# A minibinder against an Aquipuribacter MGMT family protein

The target is an MGMT family protein from Aquipuribacter.

Target sequence: MDEATLTEYEEAVLDVVDSVPPGRVTTYGRVASLLAGAGLGGSARTVGSVMSSHGAAVAWWRVCPVSGAAPAHPAEAVRRWADEGTPLRRADPRDPSAVRVDLASALSELHLPGWLAGR

Starting binder: MRPREDLTPAERELADARQRAYYDRKLAKAPGPRERRDIFERYMRNLPPDSSLQEILREFAERAGLPEEFRRLAAARR

Co-folded model of the target and the binder:
Amino acid sequence: MDEATLTEYEEAVLDVVDSVPPGRVTTYGRVASLLAGAGLGGSARTVGSVMSSHGAAVAWWRVCPVSGAAPAHPAEAVRRWADEGTPLRRADPRDPSAVRVDLASALSELHLPGWLAGR
Amino acid sequence: MRPREDLTPAERELADARQRAYYDRKLAKAPGPRERRDIFERYMRNLPPDSSLQEILREFAERAGLPEEFRRLAAARR
Repeated sequence: MDEATLTEYEEAVLDVVDSVPPGRVTTYGRVASLLAGAGLGGSARTVGSVMSSHGAAVAWWRVCPVSGAAPAHPAEAVRRWADEGTPLRRADPRDPSAVRVDLASALSELHLPGWLAGR
Repeated sequence: MRPREDLTPAERELADARQRAYYDRKLAKAPGPRERRDIFERYMRNLPPDSSLQEILREFAERAGLPEEFRRLAAARR
């Protein structure tokens, strides 16, 4: 099996995440709900698996759990959020793993990719 | 997702191949030169620090037949 080959689901997840603008975020569950509405199935856990294996290709710091915690690499996520002006909840800046996105302010609407919307 | 410095050479090659595969799919679906330029810029922005810019340009030229604006973008990032 060619582990580098993308499935349709994997490609869809990455395209949805790629559409999230700088300074905004979404959650695993919201991506999953969008794709389920388009008939692809899956869950927040499935989206998380795709991001774990392929997320480096896109702005992975823009997808987070509902807590607003860093999905990976807390120090890098905090740098990326700061660079983009992402709303954050106040936390001790000496501990990047404790920083949280302010989801109420930062949550983005999601859009199906065009190749999927015409199905 | 583990930090790149913690990956073995084989794991880094797979990660790079997956990233390339994604951007190849985006290029194949792009409706025109403007969208291909945007895709190229994102790929270059997301490349690991140890990537050779010349190899990246060669790969895109071979696969996509780079338009003149892509060549200017690649040269400007040297």

Every structure and outcome here is a computed prediction, and none rests on a binding measurement.

## The N-terminal loop

Step 1 makes the change R2L in the starting design, and predicted affinity is lower. R2, in the binder's opening loop, only grazes target H73. With leucine, the backbone at this position hydrogen-bonds to H73, so the contacts do not explain the decline. The starting design remains the current lead.

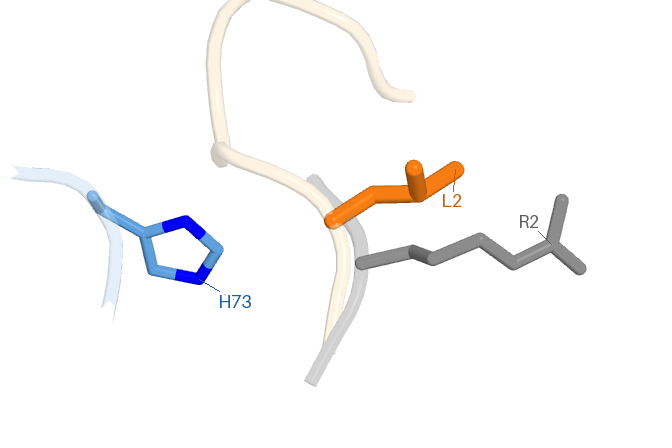
R2L beside target H73, with the old side chain in gray, the new one in orange and target residues in blue. These views use one predicted model apiece and draw its polar contacts as dashes; a bond that most other predictions lack is treated as absent in the text.

In step 2, M1H is predicted to be deleterious. M1 lies against target S52, G55, A56 and W60, and its backbone hydrogen-bonds to S52. The histidine variant cannot be placed reliably on the target. Flexible, nonpolar methionine probably molds to this patch better than a polar ring does, and M1 stays.

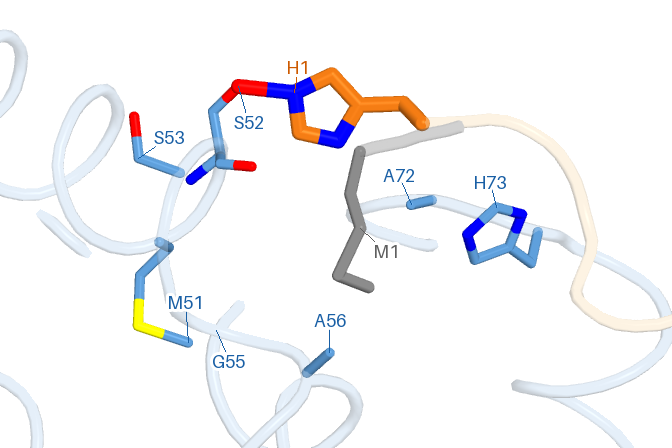
M1H near target S52, G55, A56 and H73.

## Helix 1 and the target's acidic face

Step 3 introduces A17P, and the modelled interface deteriorates sharply. A17 merely brushes target A4, yet the proline variant has no dependable binding pose. Proline lacks the amide hydrogen needed within a helix, so it likely distorts helix 1 and displaces neighboring contacts. Alanine is kept.

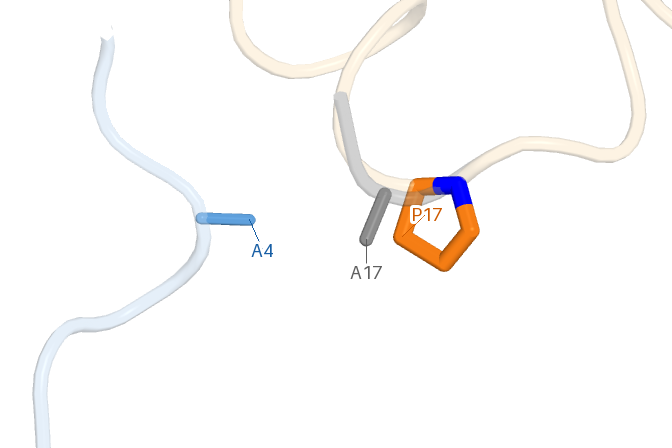
A17P next to target A4.

With R18H in step 4, predicted affinity falls. Binder R18 hydrogen-bonds to the backbone of target E3 and rests against A4 and H54. Histidine retains only the A4 contact, presumably because it is too short to span the site. The change is dropped.

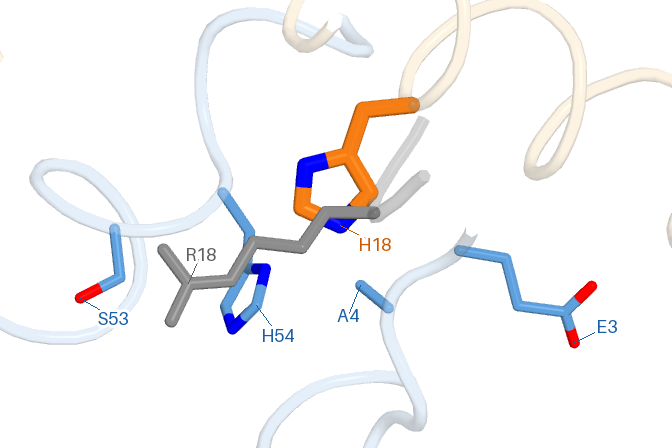
R18H among target E3, A4, S53 and H54.

Step 5, Y22R, is predicted to be strongly deleterious. Y22 sits midway along helix 1, nestled among target L6, L14, D15, A57 and V58, and hydrogen-bonds to D15 and the L14 backbone. Arginine yields no trustworthy pose. Although acidic D15 is close, much of this site is nonpolar and probably suits an aromatic ring better than a charge. Y22 stays.

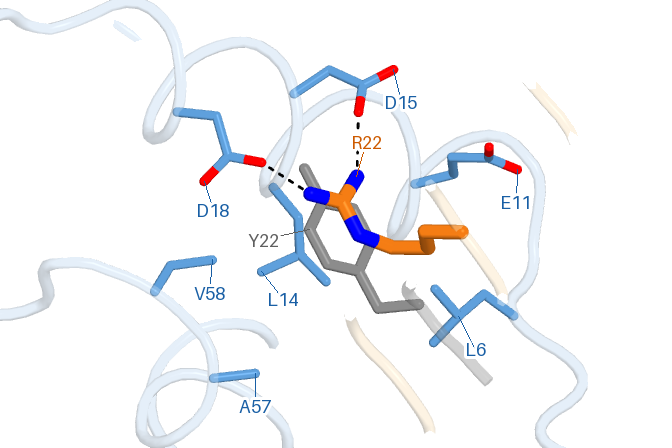
Y22R with target L6, L14, D15, A57 and V58.

K29N, in step 6, is predicted to be neutral. Binder K29, further along helix 1, forms salt bridges with target E11 and D15 and touches W115. Asparagine makes no lasting contact, and the backbone bond from binder M1 to target S52 also disappears. The lysine's salt bridges apparently add little, perhaps because water competes for them. The current lead is unchanged.

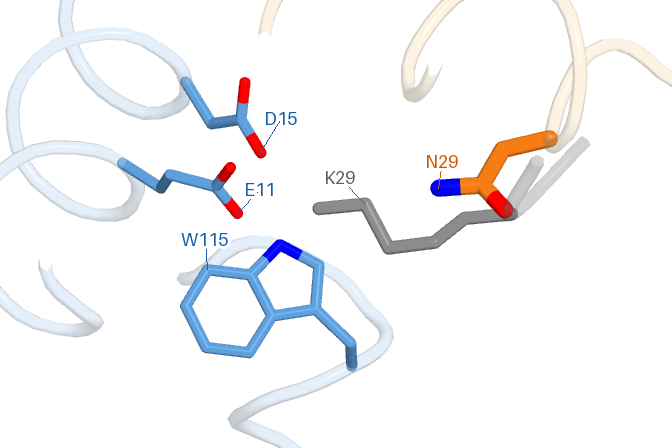
K29N facing target E11, D15 and W115.

Step 7 tries Y22N, and predicted affinity is much lower. The tyrosine's fit between target L6, L14, A57 and V58 gives way to an uncertain pose. Asparagine can form hydrogen bonds, but it likely lacks the reach and nonpolar surface to fill this space. It is not adopted.

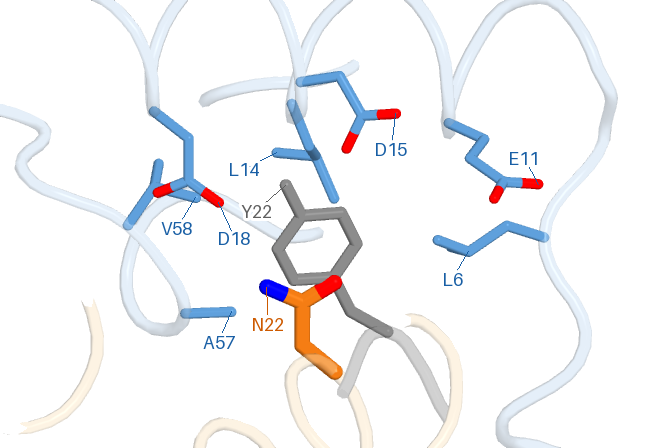
Y22N amid target L6, L14, D15, A57 and V58.

After R25Q in step 8, the modelled interface deteriorates markedly. R25, about a helical turn beyond Y22, lies along target E11 and forms a salt bridge with it. Glutamine is shorter and uncharged, and the binder no longer docks convincingly. This charge pair seems to matter far more than those made by K29, so R25 is retained.

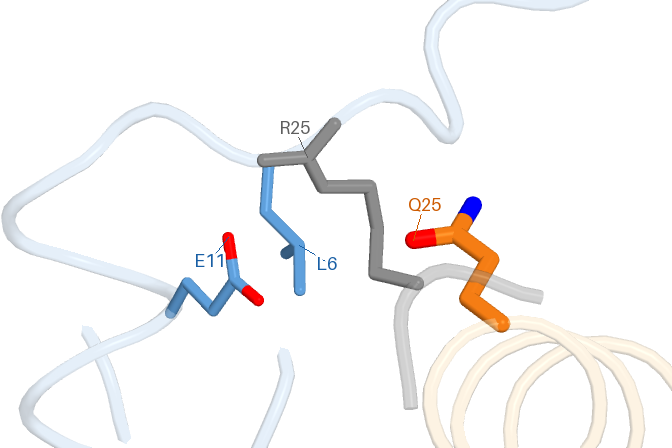
R25Q near target L6 and E11.

In step 9, Y22I is predicted to be highly deleterious. Again no reliable pose emerges. Isoleucine is nonpolar, like much of the site, but it has neither a flat ring nor a hydroxyl to offer target D15. Hydrophobicity alone appears insufficient, and the current lead keeps its tyrosine.

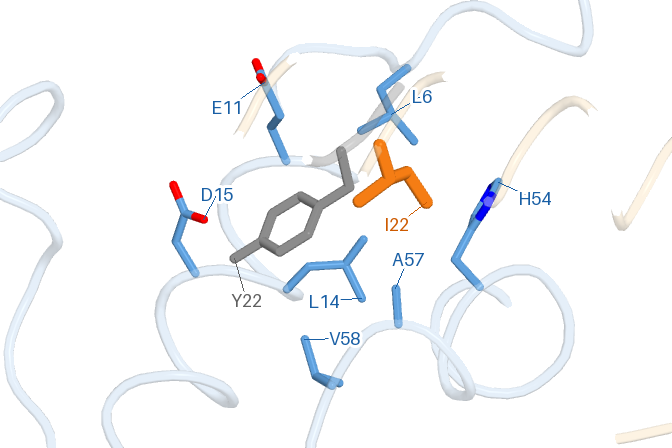
Y22I surrounded by target L6, L14, D15, A57 and V58.

Step 10 makes K29R, and the modelled interface improves greatly. Arginine keeps the salt bridge to target E11 and the contact with W115, now also lies against E11, and gives up the bridge to D15. Elsewhere, binder R18 reaches target S53, and binder Y43 settles against target D18 with a hydrogen bond, while Y22 loses its bond to the target's L14 backbone.

Since removing the charge at position 29 was predicted to be neutral, charge alone is an unlikely explanation. The broad guanidinium group may fit better by E11 and W115, seating the binder so that helix 2 engages more fully. The K29R design becomes the current lead.

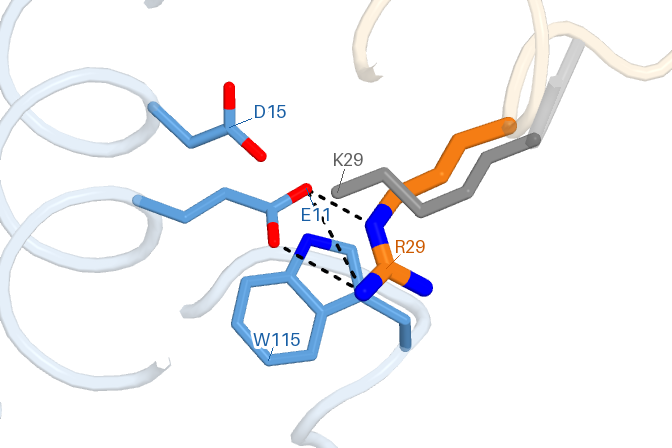
K29R alongside target E11, D15 and W115.

## Helix 2

With Y43F in step 11, predicted affinity drops steeply. Y43, on helix 2, touches and hydrogen-bonds to target D18, whereas phenylalanine holds no stable contact. Binder R18 also loses target S53, R29 its close fit against E11, and N46 its contact with W61, although Y22 regains its bond to the target's L14 backbone. Only a hydroxyl has been removed, which suggests that its bond to D18 steadies the wider interface. Y43 stays.

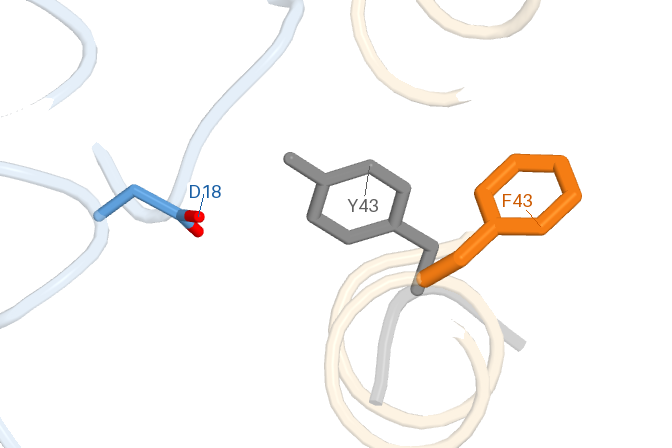
Y43F opposite target D18.

Step 12, N46W, is predicted to be deleterious. N46, also on helix 2, touches target W61 and hydrogen-bonds through its backbone to R80. Tryptophan spreads over A57, V58, A59 and W61. Binder Y23 gains a bond to the target's A57 backbone, and binder R42 moves against target D18. However, the R80 bond is lost, along with the hold of Y43 on D18. The bulky indole may push helix 2 out of position, and the change is discarded.

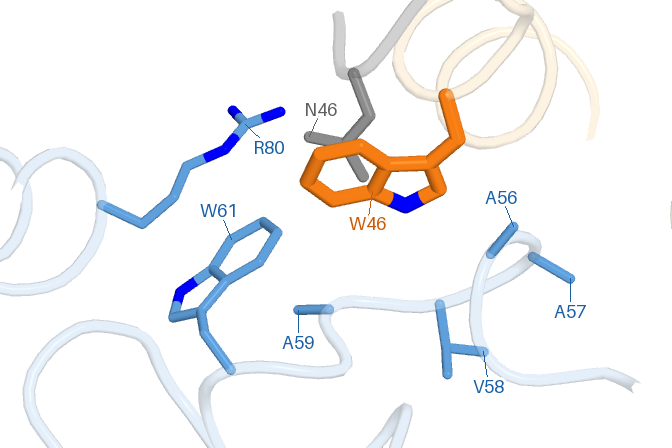
N46W with target A57, V58, A59, W61 and R80, the old binder laid onto the new pose.

## The middle of helix 1

R18K in step 13 gives lower predicted affinity. In the current lead, R18 hydrogen-bonds to the backbone of target E3 and touches S53 and H54. Lysine keeps H54 but turns toward T5, L6 and E10, bonding to the T5 backbone and forming a salt bridge with E10. Binder Y22 picks up target E11, while binder L14 leaves target E3 and A4. Both histidine and lysine forfeit the E3 bond, so arginine's grip there may be worth more than a new salt bridge. R18 is kept.

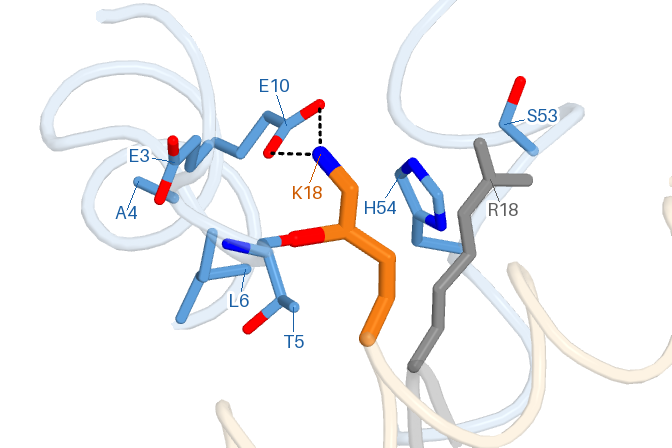
R18K near target E3, T5, L6, E10, S53 and H54.

Step 14 tests Y22K, and the modelled interface deteriorates severely. The ring's contacts with target L6, L14, A57 and V58 and the hydrogen bond to D15 are replaced by no credible pose. Charged, polar and aliphatic substitutes have all fared badly in the predictions, suggesting that the site needs tyrosine's shape, possibly together with its hydroxyl. The current lead stands.

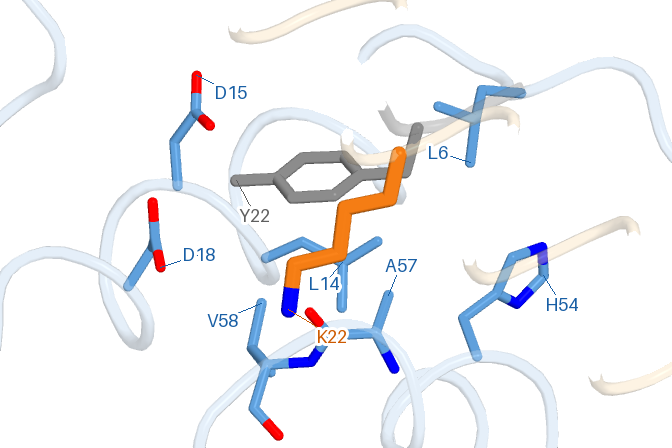
Y22K with target L6, L14, D15, A57 and V58, the variant laid onto the earlier design's pose.

In step 15, Y23L is predicted to be beneficial. Y23 leans on target A57, while leucine has no persistent contact with the target. The gains appear at its neighbors, as binder R18, Q19 and Y22 form hydrogen bonds to the backbones of target S53, A57 and L14, respectively. A backbone bond from binder M1 to target H73 is lost. The smaller, helix-friendly side chain may let helix 1 settle more snugly. Y23L joins K29R in the current lead.

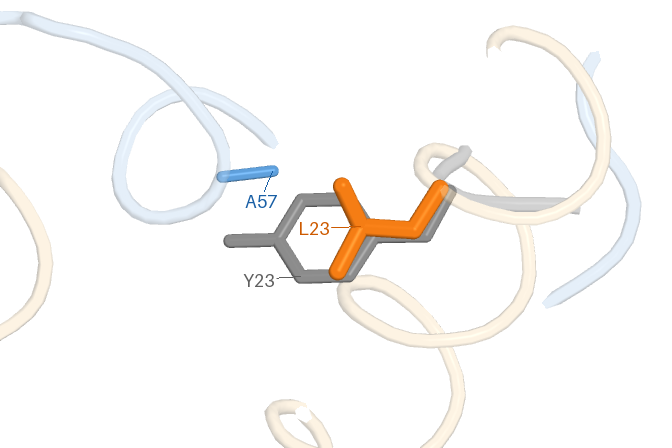
Y23L beside target A57.

## Helix 2 near target W61

Step 16 makes N46F, and predicted affinity is essentially unchanged. Phenylalanine extends the contact from target W61 to A57, V58 and A59 while preserving the backbone bond to R80. Binder M1 bonds to target H73 again, and Y43 bonds to the target's A57 backbone. Unlike tryptophan, this ring leaves Y43 on D18, which may be why it is tolerated, though the two were tried in different leads. The contacts do not show why the extra packing brings no gain, and N46 stays.

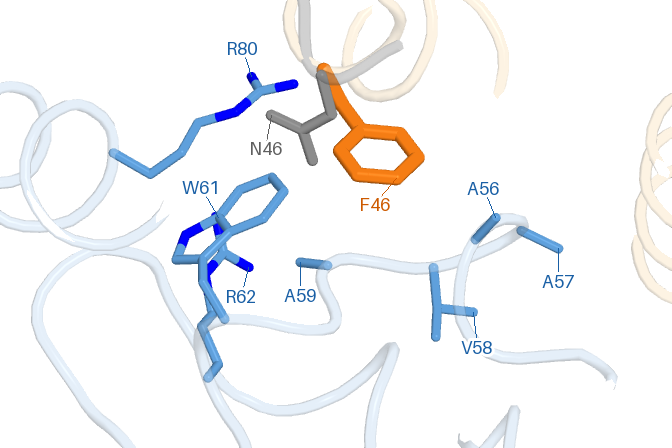
N46F with target A57, V58, A59, W61 and R80.

## What the target wants

The best design carries K29R and Y23L. Its modelled interface is confident and greatly improved over the start.

Best binder: MRPREDLTPAERELADARQRAYLDRKLARAPGPRERRDIFERYMRNLPPDSSLQEILREFAERAGLPEEFRRLAAARR

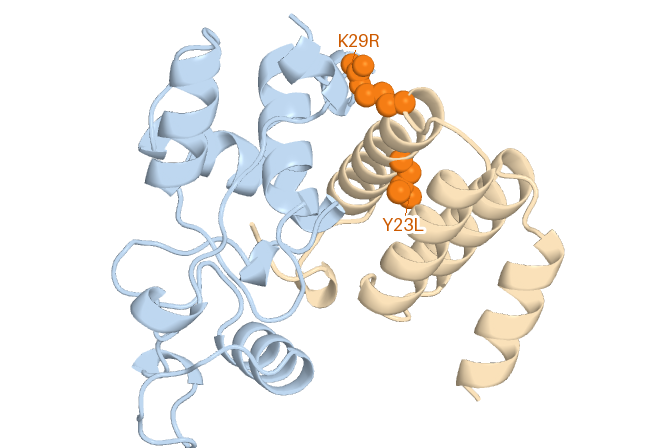
The whole final complex, with the target in pale blue, the binder in pale orange and side chains that differ from the start as orange spheres.

The predictions favor a binder built around Y22, with its ring among target L6, L14, A57 and V58 and a hydrogen bond to D15. They favor arginine at binder position 18, reaching the backbones of target E3 and S53, and at positions 25 and 29, meeting target E11. On helix 2, they favor tyrosine at 43, with its hydroxyl available to target D18. Methionine is preferred to histidine at position 1, and leucine to tyrosine at 23. Binder K26 and R42 also pair with the acidic patch at target D15 and D18, though neither is tested.

The predictions argue against proline within helix 1, replacing Y22, neutralizing R25, removing the Y43 hydroxyl, leucine at position 2 and tryptophan at 46. They also show that lysine and arginine are not interchangeable here. Added contacts alone earn little, and the favored changes are those accompanied by new hydrogen bonds elsewhere while the central contacts stay in place.